# Editing a minibinder against the flagellar chaperone FliS

The target is the flagellar secretion chaperone FliS from Gammaproteobacteria.

Target sequence: MVSAYRSGNVARAEYASPHQLVTMLFEGALERLARAIGHTERGDVAAKGECLGRVVLILDNLQASLDAGAGDGAIAGNLDDLYDYMMRRLTEANLRNDVTMMTEVQQLLLPLAEAWKAIAPGQAEGSASASEEGHGGMAPVHA

Starting minibinder sequence: SVKMEIKALLVIAEILKEKTKDPKKKEKLSKLIEELYDLLRKLEEKGEDDPEAREEIIEELEKIKKKIIKIVKS

Predicted complex (target, then binder):
């Protein structure tokens, strides 16, 4: 499952569903990726590196959680490839200070996060309760 | 990477198919998943250095993305 869940915040794990934990990881990765892009555009290489490092750690945790054996092997296999690609791409982007590579990962990750949120219990009916920072999942983004 | 865009749409379509209760939506998503796998095979067969094939695949991906959005909104 999610590494943060297992590593020691037992009280939070008991109050957050597995779906909510993954949602929080997606939101955390997207937030930090957006910050990294902004830092790179301002020339703040140290802050960019810190943000990208955290995105890679989050993606690694998401990838590790795929061993939970969700019912469809095709989803897990494609996600494994995507997370591996995203981490490799961000590592190169970090080395090169390359906003284009960061944006590519953002464009892959954002719709995945939205699809995940759309399958939350009660979310498929279009009810939205947006909370970006740990109050719950984000509302699905309409296309 | 066009290959990764295809894989992302496959994940999205499979997630939506697994969750929806509407059998018509499931059937539409199944067809789109088949189309996405066909595009993946075409990309692997032709390679990334065939600009005509790559451009055709990108055009088809945009069409599939729009269809997925329509299914979600319906």
């Amino acid at each position: 499952m999610v590494s943060a869940y297992r590593s020691g915040n037992v009280a939070r794990a008991e109050y957050a569903s597995p779906h909510q934990l993954v949602t929080m990881l997606f939101e955390g990765a997207l937030e930090r990726l957006a910050r990294a892009i902004g830092h790179t555009e301002r020339g703040d290489v140290a802050a960019k590196g810190e943000c990208l490092g955290r995105v890679v750690l989050i993606l690694d945790n998401l990838q590790a959680s795929l061993d939970a054996g969700a019912g469809d092997g095709a989803i897990a296999g494609n996600l494994d490839d995507l997370y591996d690609y995203m981490m490799r791409r961000l590592t190169e982007a970090n080395l090169r200070n390359d906003v284009t590579m960061m944006t590519e990962v953002q464009q892959l990750l954002l719709p995945l996060a939205e699809a995940w949120k759309a399958i939350a219990p009660g979310q498929a009916e279009g009810s939205a309760s947006a909370s970006e920072e740990g109050h719950g999942g984000m509302a699905p983004v309409h296309a | 990477s066009v290959k990764m865009e295809i894989k992302a749409l496959l994940v999205i379509a499979e997630i939506l198919k697994e969750k929806t209760k509407d059998p018509k939506k499931k059937e539409k998503l199944s067809k789109l998943i088949e189309e996405l796998y066909d595009l993946l095979r075409k990309l692997e067969e032709k390679g990334e250095d065939d600009p005509e094939a790559r451009e055709e695949i990108i055009e088809e991906l945009e069409k599939i993305k729009k269809k997925i959005i329509k299914i979600v909104k319906s």

All structures and binding effects described here are computer predictions, not measurements.

## Round 1: lysine 19 to leucine

Changing the binder's lysine 19 to leucine is predicted to be strongly deleterious. Lys19, in helix 1, rests against the target's Ile119. Leucine keeps that contact and adds target Ala118, so the contacts do not explain the loss. The starting design remains the parent sequence, the best design so far and the base for the next edit.

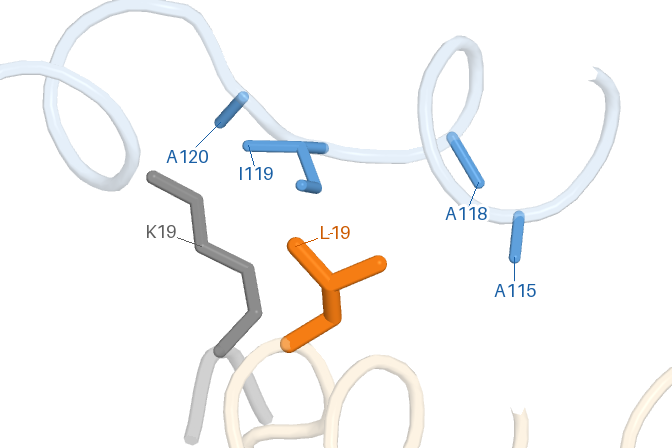
Lysine 19 to leucine near target Ala118 and Ile119, with the old side chain gray, the new one orange and target residues blue. Dashes in these pictures mark polar contacts in a single prediction; the text follows the consensus of the predictions, so the two can differ.

## Round 2: methionine 4 to serine, isoleucine 12 to valine

With methionine 4 changed to serine and isoleucine 12 to valine, the design scores far below the parent sequence. In helix 1, Met4 lies against target Leu82 and Tyr85; serine keeps Tyr85 but trades Leu82 for Leu108. Val12 retains target Pro111 and Ala115 and loses Leu112. Both edits remove nonpolar bulk from a hydrophobic surface, and this round alone cannot separate them. The pair is dropped.

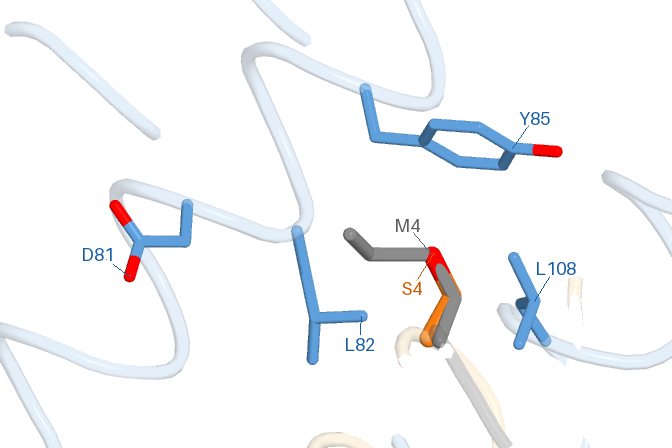
Methionine 4 to serine, with target Asp81, Leu82, Tyr85 and Leu108.

## Round 3: glutamate 14 to tyrosine

Replacing glutamate 14 with tyrosine is predicted to be harmful. Glu14, in helix 1, touches target Ile75 and sits near the like charge of target Asp72. Tyrosine removes that charge pairing and keeps Ile75, yet the design suffers, perhaps because the site suits a large ring poorly. Glu14 stays.

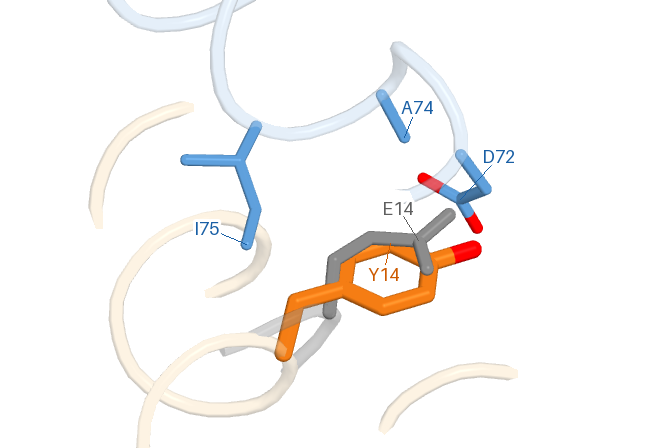
Glutamate 14 to tyrosine, with target Asp72, Ala74 and Ile75.

## Round 4: leucine 10 to tryptophan

The edit of leucine 10 to tryptophan is predicted to be highly damaging. Both side chains only graze target Asn78 from helix 1. The larger ring finds no new partner, though this hardly accounts for so large a drop. Leu10 is kept.

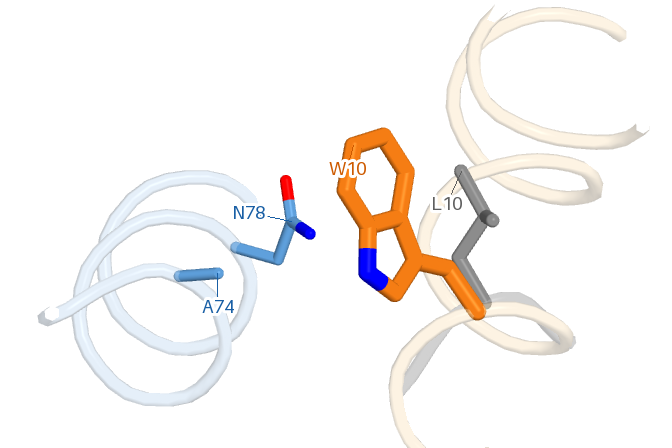
Leucine 10 to tryptophan beside target Ala74 and Asn78.

## Round 5: glutamate 5 to arginine, alanine 8 to glutamate

Together, glutamate 5 to arginine and alanine 8 to glutamate score below the parent sequence. Position 5 of helix 1 just brushes target Leu108 either way. Ala8 sits against target Leu82, while Glu8 also reaches Leu108, Pro111 and Leu112. The binder shifts, and its Lys7 loses Leu82. A charge among these nonpolar residues is a plausible cause, although the edits are not separated. Neither is retained.

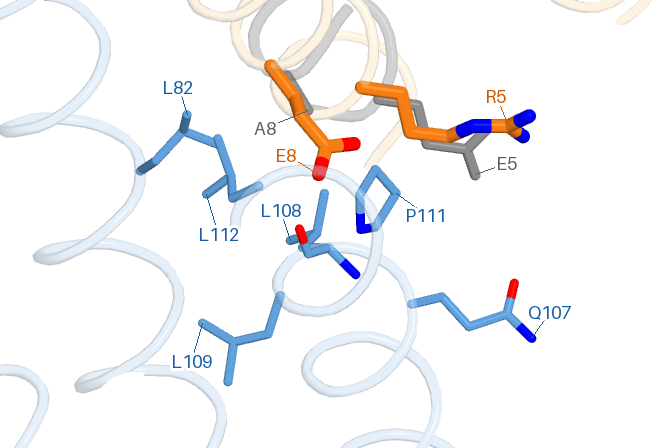
Alanine 8 to glutamate and glutamate 5 to arginine, near target Leu82, Leu108, Pro111 and Leu112.

## Round 6: lysine 7 to isoleucine, valine 11 to isoleucine

Changing both lysine 7 and valine 11 to isoleucine is predicted to be severely deleterious. In the parent's helix 1, Lys7 forms a salt bridge with target Asp81 and lies along Asn78 and Leu82, while Val11 nestles against Asn78, Leu79 and Leu112. The edited binder cannot be placed reliably on the target. Loss of the charge, crowding at position 11 or both could be responsible. The parent stands.

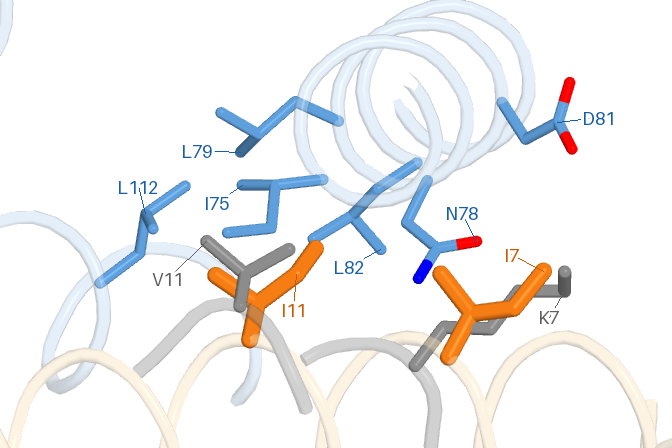
Valine 11 and lysine 7 to isoleucine, with target Asn78, Leu79, Asp81, Leu82 and Leu112.

## Round 7: leucine 10 to isoleucine, valine 11 to alanine

The combination of leucine 10 to isoleucine and valine 11 to alanine scores far below the parent sequence. Again no trustworthy bound arrangement emerges. Alanine may leave a gap where Val11 meets target Leu79 and Leu112, and isoleucine branches close to the backbone, which suits a helix less well than leucine. Either could contribute, and both are discarded.

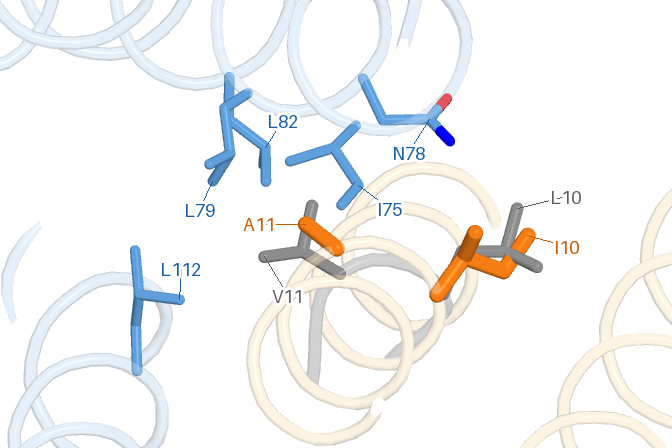
Valine 11 to alanine and leucine 10 to isoleucine, near target Asn78, Leu79 and Leu112.

## Round 8: methionine 4 to isoleucine

On its own, methionine 4 to isoleucine is predicted to be very harmful. Met4 packs against target Leu82 and Tyr85, whereas the isoleucine variant has no dependable placement. Being hydrophobic appears insufficient here: methionine probably offers a long, flexible reach that both isoleucine and serine lack. Met4 stays.

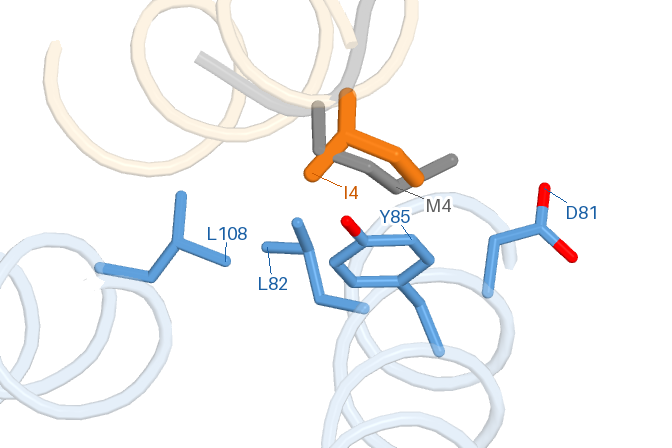
Methionine 4 to isoleucine, with target Asp81, Leu82, Tyr85 and Leu108.

## Round 9: isoleucine 12 to valine

Taken alone, isoleucine 12 to valine is predicted to be beneficial. Valine meets the same target residues as isoleucine, Pro111, Leu112 and Ala115, with one carbon fewer. The smaller side chain may let helix 1 settle more comfortably. This also points to Ser4 as the likely problem in round 2. The Val12 design becomes the parent sequence.

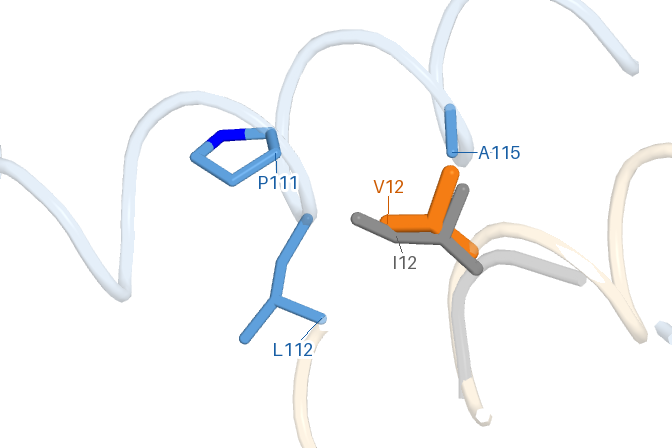
Isoleucine 12 to valine against target Pro111, Leu112 and Ala115.

## Round 10: glutamate 18 to histidine, isoleucine 71 to valine

Glutamate 18 to histidine, paired with isoleucine 71 to valine, is predicted to be neutral. Glu18 in helix 1 has no lasting partner on the target, and histidine only skims Asp72 and Ile75. Position 71, in helix 3, makes no stable target contact in either form. The interface changes little, and the parent is kept.

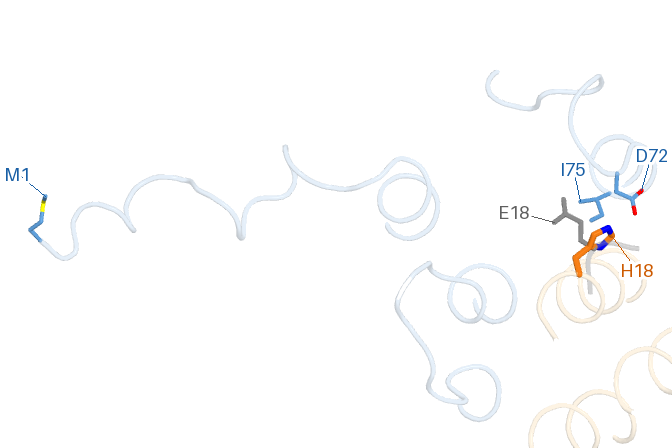
Glutamate 18 to histidine near target Met1, Asp72 and Ile75.

## Round 11: glutamate 5 to aspartate, alanine 8 to arginine

A design carrying glutamate 5 to aspartate and alanine 8 to arginine scores far below the parent sequence. Asp5 remains at the fringe of target Leu108. Arg8 extends beyond Leu82 to Leu108, Pro111 and Leu112, the binder moves, and its Val12 loses Leu112. The resemblance to round 5 suggests that a long side chain of either charge fits poorly at position 8, though position 5 changes both times. The pair is dropped.

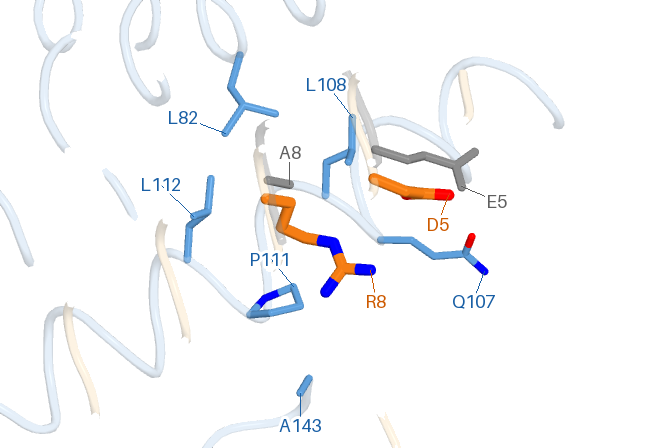
Alanine 8 to arginine and glutamate 5 to aspartate, near target Leu82, Leu108, Pro111 and Leu112.

## Round 12: glutamate 14 to asparagine, isoleucine 71 to threonine

The edits glutamate 14 to asparagine and isoleucine 71 to threonine are predicted to be tolerated, with no clear gain. Asn14 preserves the contact with target Ile75, and Thr71 forms no lasting contact with the target. Position 14 therefore seems not to need a negative charge. The parent is unchanged.

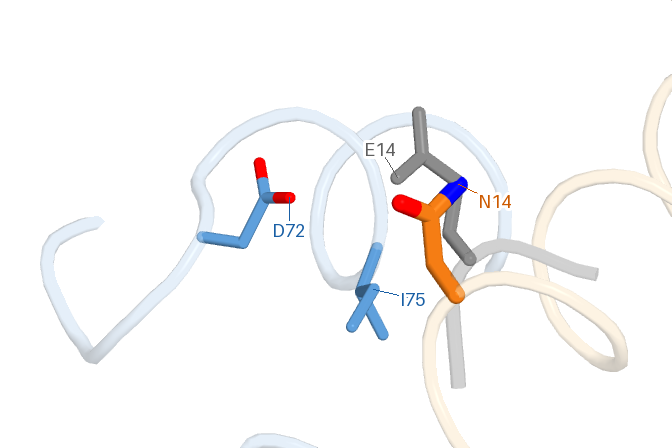
Glutamate 14 to asparagine beside target Asp72 and Ile75.

## Round 13: lysine 7 to glutamine

Turning lysine 7 into glutamine is predicted to be highly damaging. Glutamine still lies against target Asn78 and Leu82 and forms hydrogen bonds to Asn78 and Asp81, but the salt bridge to Asp81 is gone. Neutral hydrogen bonds apparently cannot replace the charge pair, a reading that also fits round 6. Lys7 stays.

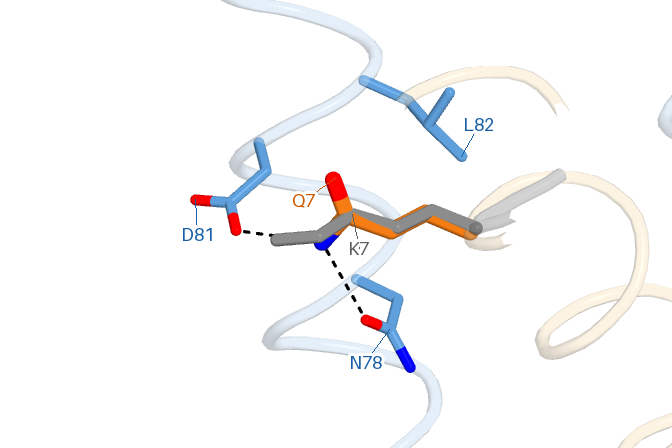
Lysine 7 to glutamine, with target Asn78, Asp81 and Leu82.

## Round 14: glutamate 14 to isoleucine

With glutamate 14 changed to isoleucine, the binder scores far below the parent sequence. Isoleucine keeps target Ile75, and the binder's Lys7 gains a hydrogen bond to target Asn78, so the contacts offer no explanation. Alongside tyrosine and asparagine, the result suggests that this position prefers polar side chains to bulky, largely nonpolar ones. The edit is discarded.

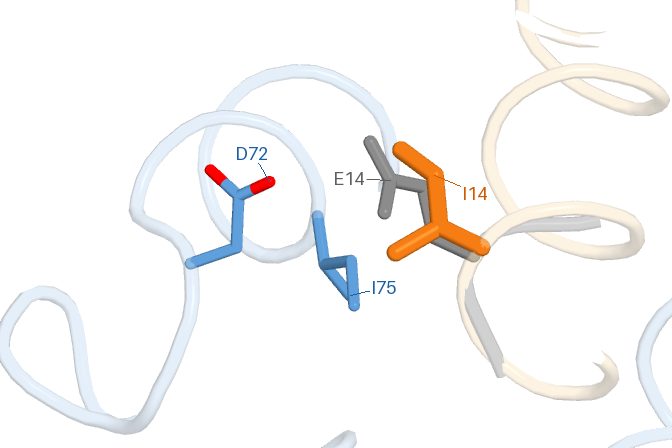
Glutamate 14 to isoleucine beside target Asp72 and Ile75.

## Round 15: leucine 10 to glutamine

Substituting glutamine for leucine 10 is predicted to be deleterious. Where leucine only grazes target Asn78, glutamine forms a hydrogen bond to it, as does the binder's Lys7. These gains leave the drop unexplained. Since every replacement tried here accompanies a loss, Leu10 may help support the binder's own fold. It remains in place.

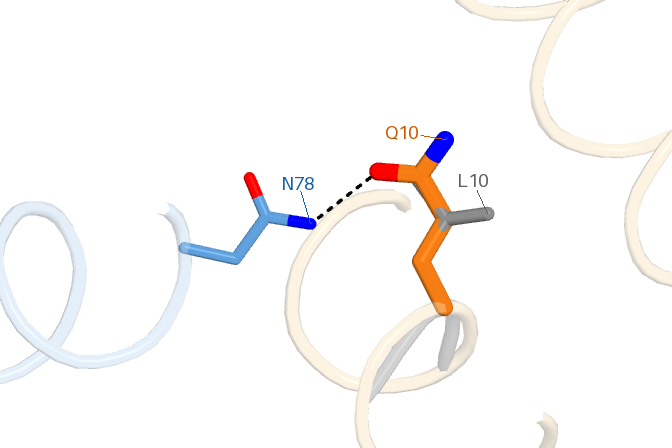
Leucine 10 to glutamine next to target Asn78.

## Round 16: leucine 16 to phenylalanine, lysine 19 to alanine

Leucine 16 to phenylalanine, together with lysine 19 to alanine, is predicted to be advantageous. Leu16 in helix 1 has no stable target contact, but phenylalanine reaches Ala115, Ala118 and Ile119. In the current parent, Lys19 touches target Ala118 and Ile119 and hydrogen-bonds to the Ala118 backbone; alanine keeps only Ile119. The binder shifts, and its Tyr37, in helix 2, gains a hydrogen bond to target Asn78.

The ring plausibly covers this nonpolar patch while alanine makes room, but neither edit is tested alone. Both enter the parent sequence.

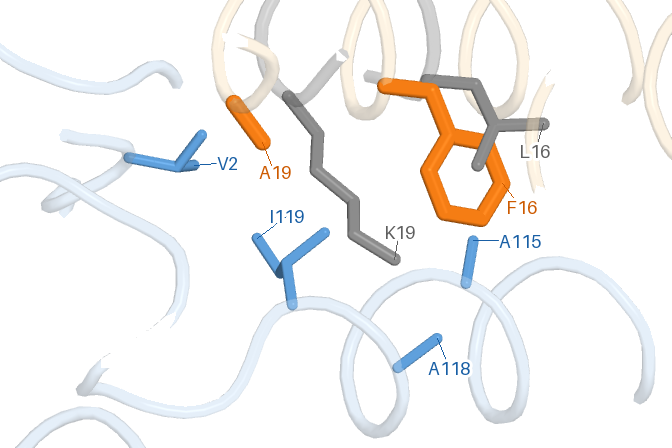
Lysine 19 to alanine and leucine 16 to phenylalanine, with target Ala115, Ala118 and Ile119.

## Round 17: glutamate 5 to lysine

Changing glutamate 5 to lysine is predicted to be harmless but no help. Both residues merely brush target Leu108. Tolerance of a charge reversal here strengthens the suspicion that position 8 drives the losses in rounds 5 and 11. The parent keeps Glu5.

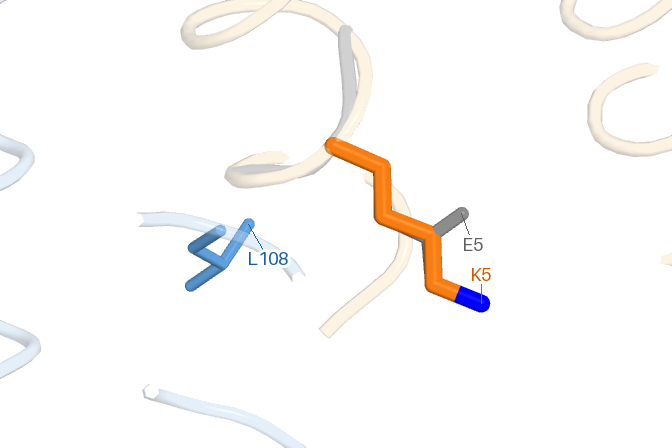
Glutamate 5 to lysine near target Leu108.

## Round 18: glutamate 18 to histidine, leucine 43 to tyrosine

Combining glutamate 18 to histidine with leucine 43 to tyrosine scores about level with the parent sequence. Position 18 makes only glancing contact with target Ile75 in either form, and position 43, in helix 2, has no consistent target partner. The binder shifts without evident benefit, and neither edit is carried forward.

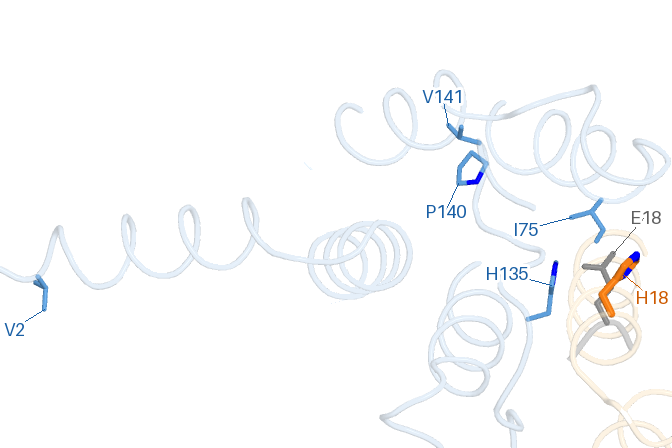
Glutamate 18 to histidine, with target Val2, Ile75, His135, Pro140 and Val141.

## Round 19: glutamate 18 to histidine, alanine 53 to valine

The pairing of glutamate 18 to histidine and alanine 53 to valine is predicted to be neutral. Glu18 only skims target Ile75, whereas histidine now touches target Val2 and hydrogen-bonds to Asp72. Position 53, in helix 3, has no lasting target contact before or after. The histidine's partners vary between rounds, suggesting a loose, peripheral interaction. The parent is retained.

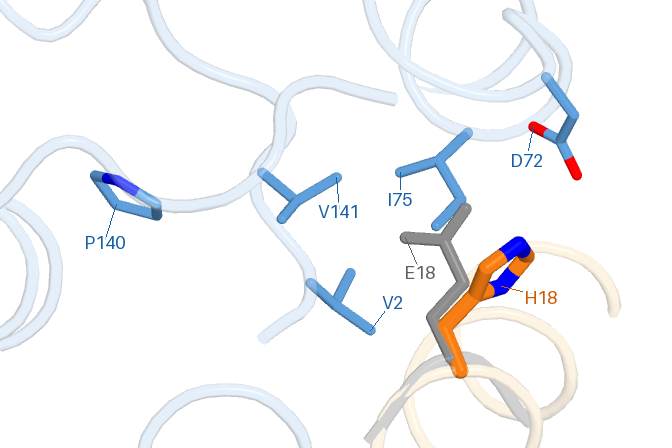
Glutamate 18 to histidine, with target Val2, Asp72, Ile75, Pro140 and Val141.

## The best design and what FliS favors

The best design comes from round 16 and carries isoleucine 12 to valine, leucine 16 to phenylalanine and lysine 19 to alanine. It scores far above the starting design, with a confidently predicted interface.

Final sequence: SVKMEIKALLVVAEIFKEATKDPKKKEKLSKLIEELYDLLRKLEEKGEDDPEAREEIIEELEKIKKKIIKIVKS

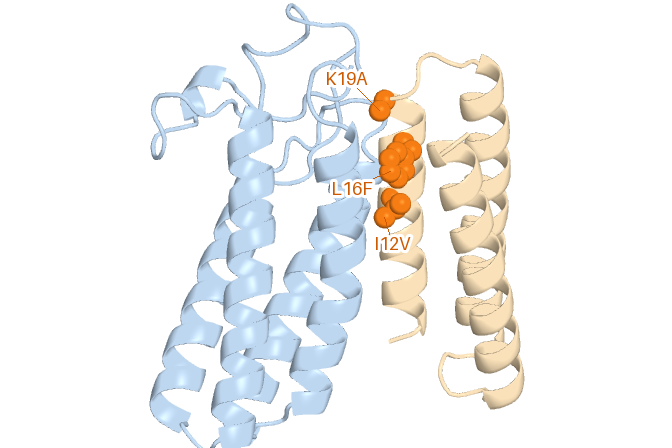
The final complex, with the target pale blue, the binder pale orange and side chains that differ from the start as orange spheres.

The predictions favor a binder that lays helix 1 along a mostly nonpolar, helical face of FliS. At one end, the binder's Ser1 touches target Tyr85 and makes a backbone hydrogen bond to Glu104, and the long, flexible Met4 covers Leu82, Tyr85 and Leu108. Position 7 favors a positive charge opposite target Asp81.

In the middle, compact nonpolar residues do best: Ala8 against target Leu82, Val11 against Leu79 and Leu112, and Val12 against Pro111, Leu112 and Ala115. The evidence for positions 8 and 11 comes only from paired edits. Farther along, Ile15 and the combination of aromatic Phe16 with small Ala19 cover target Ala115, Ala118 and Ile119, while the binder's Tyr37 hydrogen-bonds to target Asn78.

Around this core, the predictions favor leucine at binder position 10 and a polar residue at 14, with some freedom at 5, 18, 43, 53 and 71. They argue against serine or isoleucine at 4, a neutral residue at 7, long charged side chains at 8, tyrosine or isoleucine at 14 and leucine at 19. They also warn against chasing contacts for their own sake, since several edits add contacts or hydrogen bonds and still score below their parent.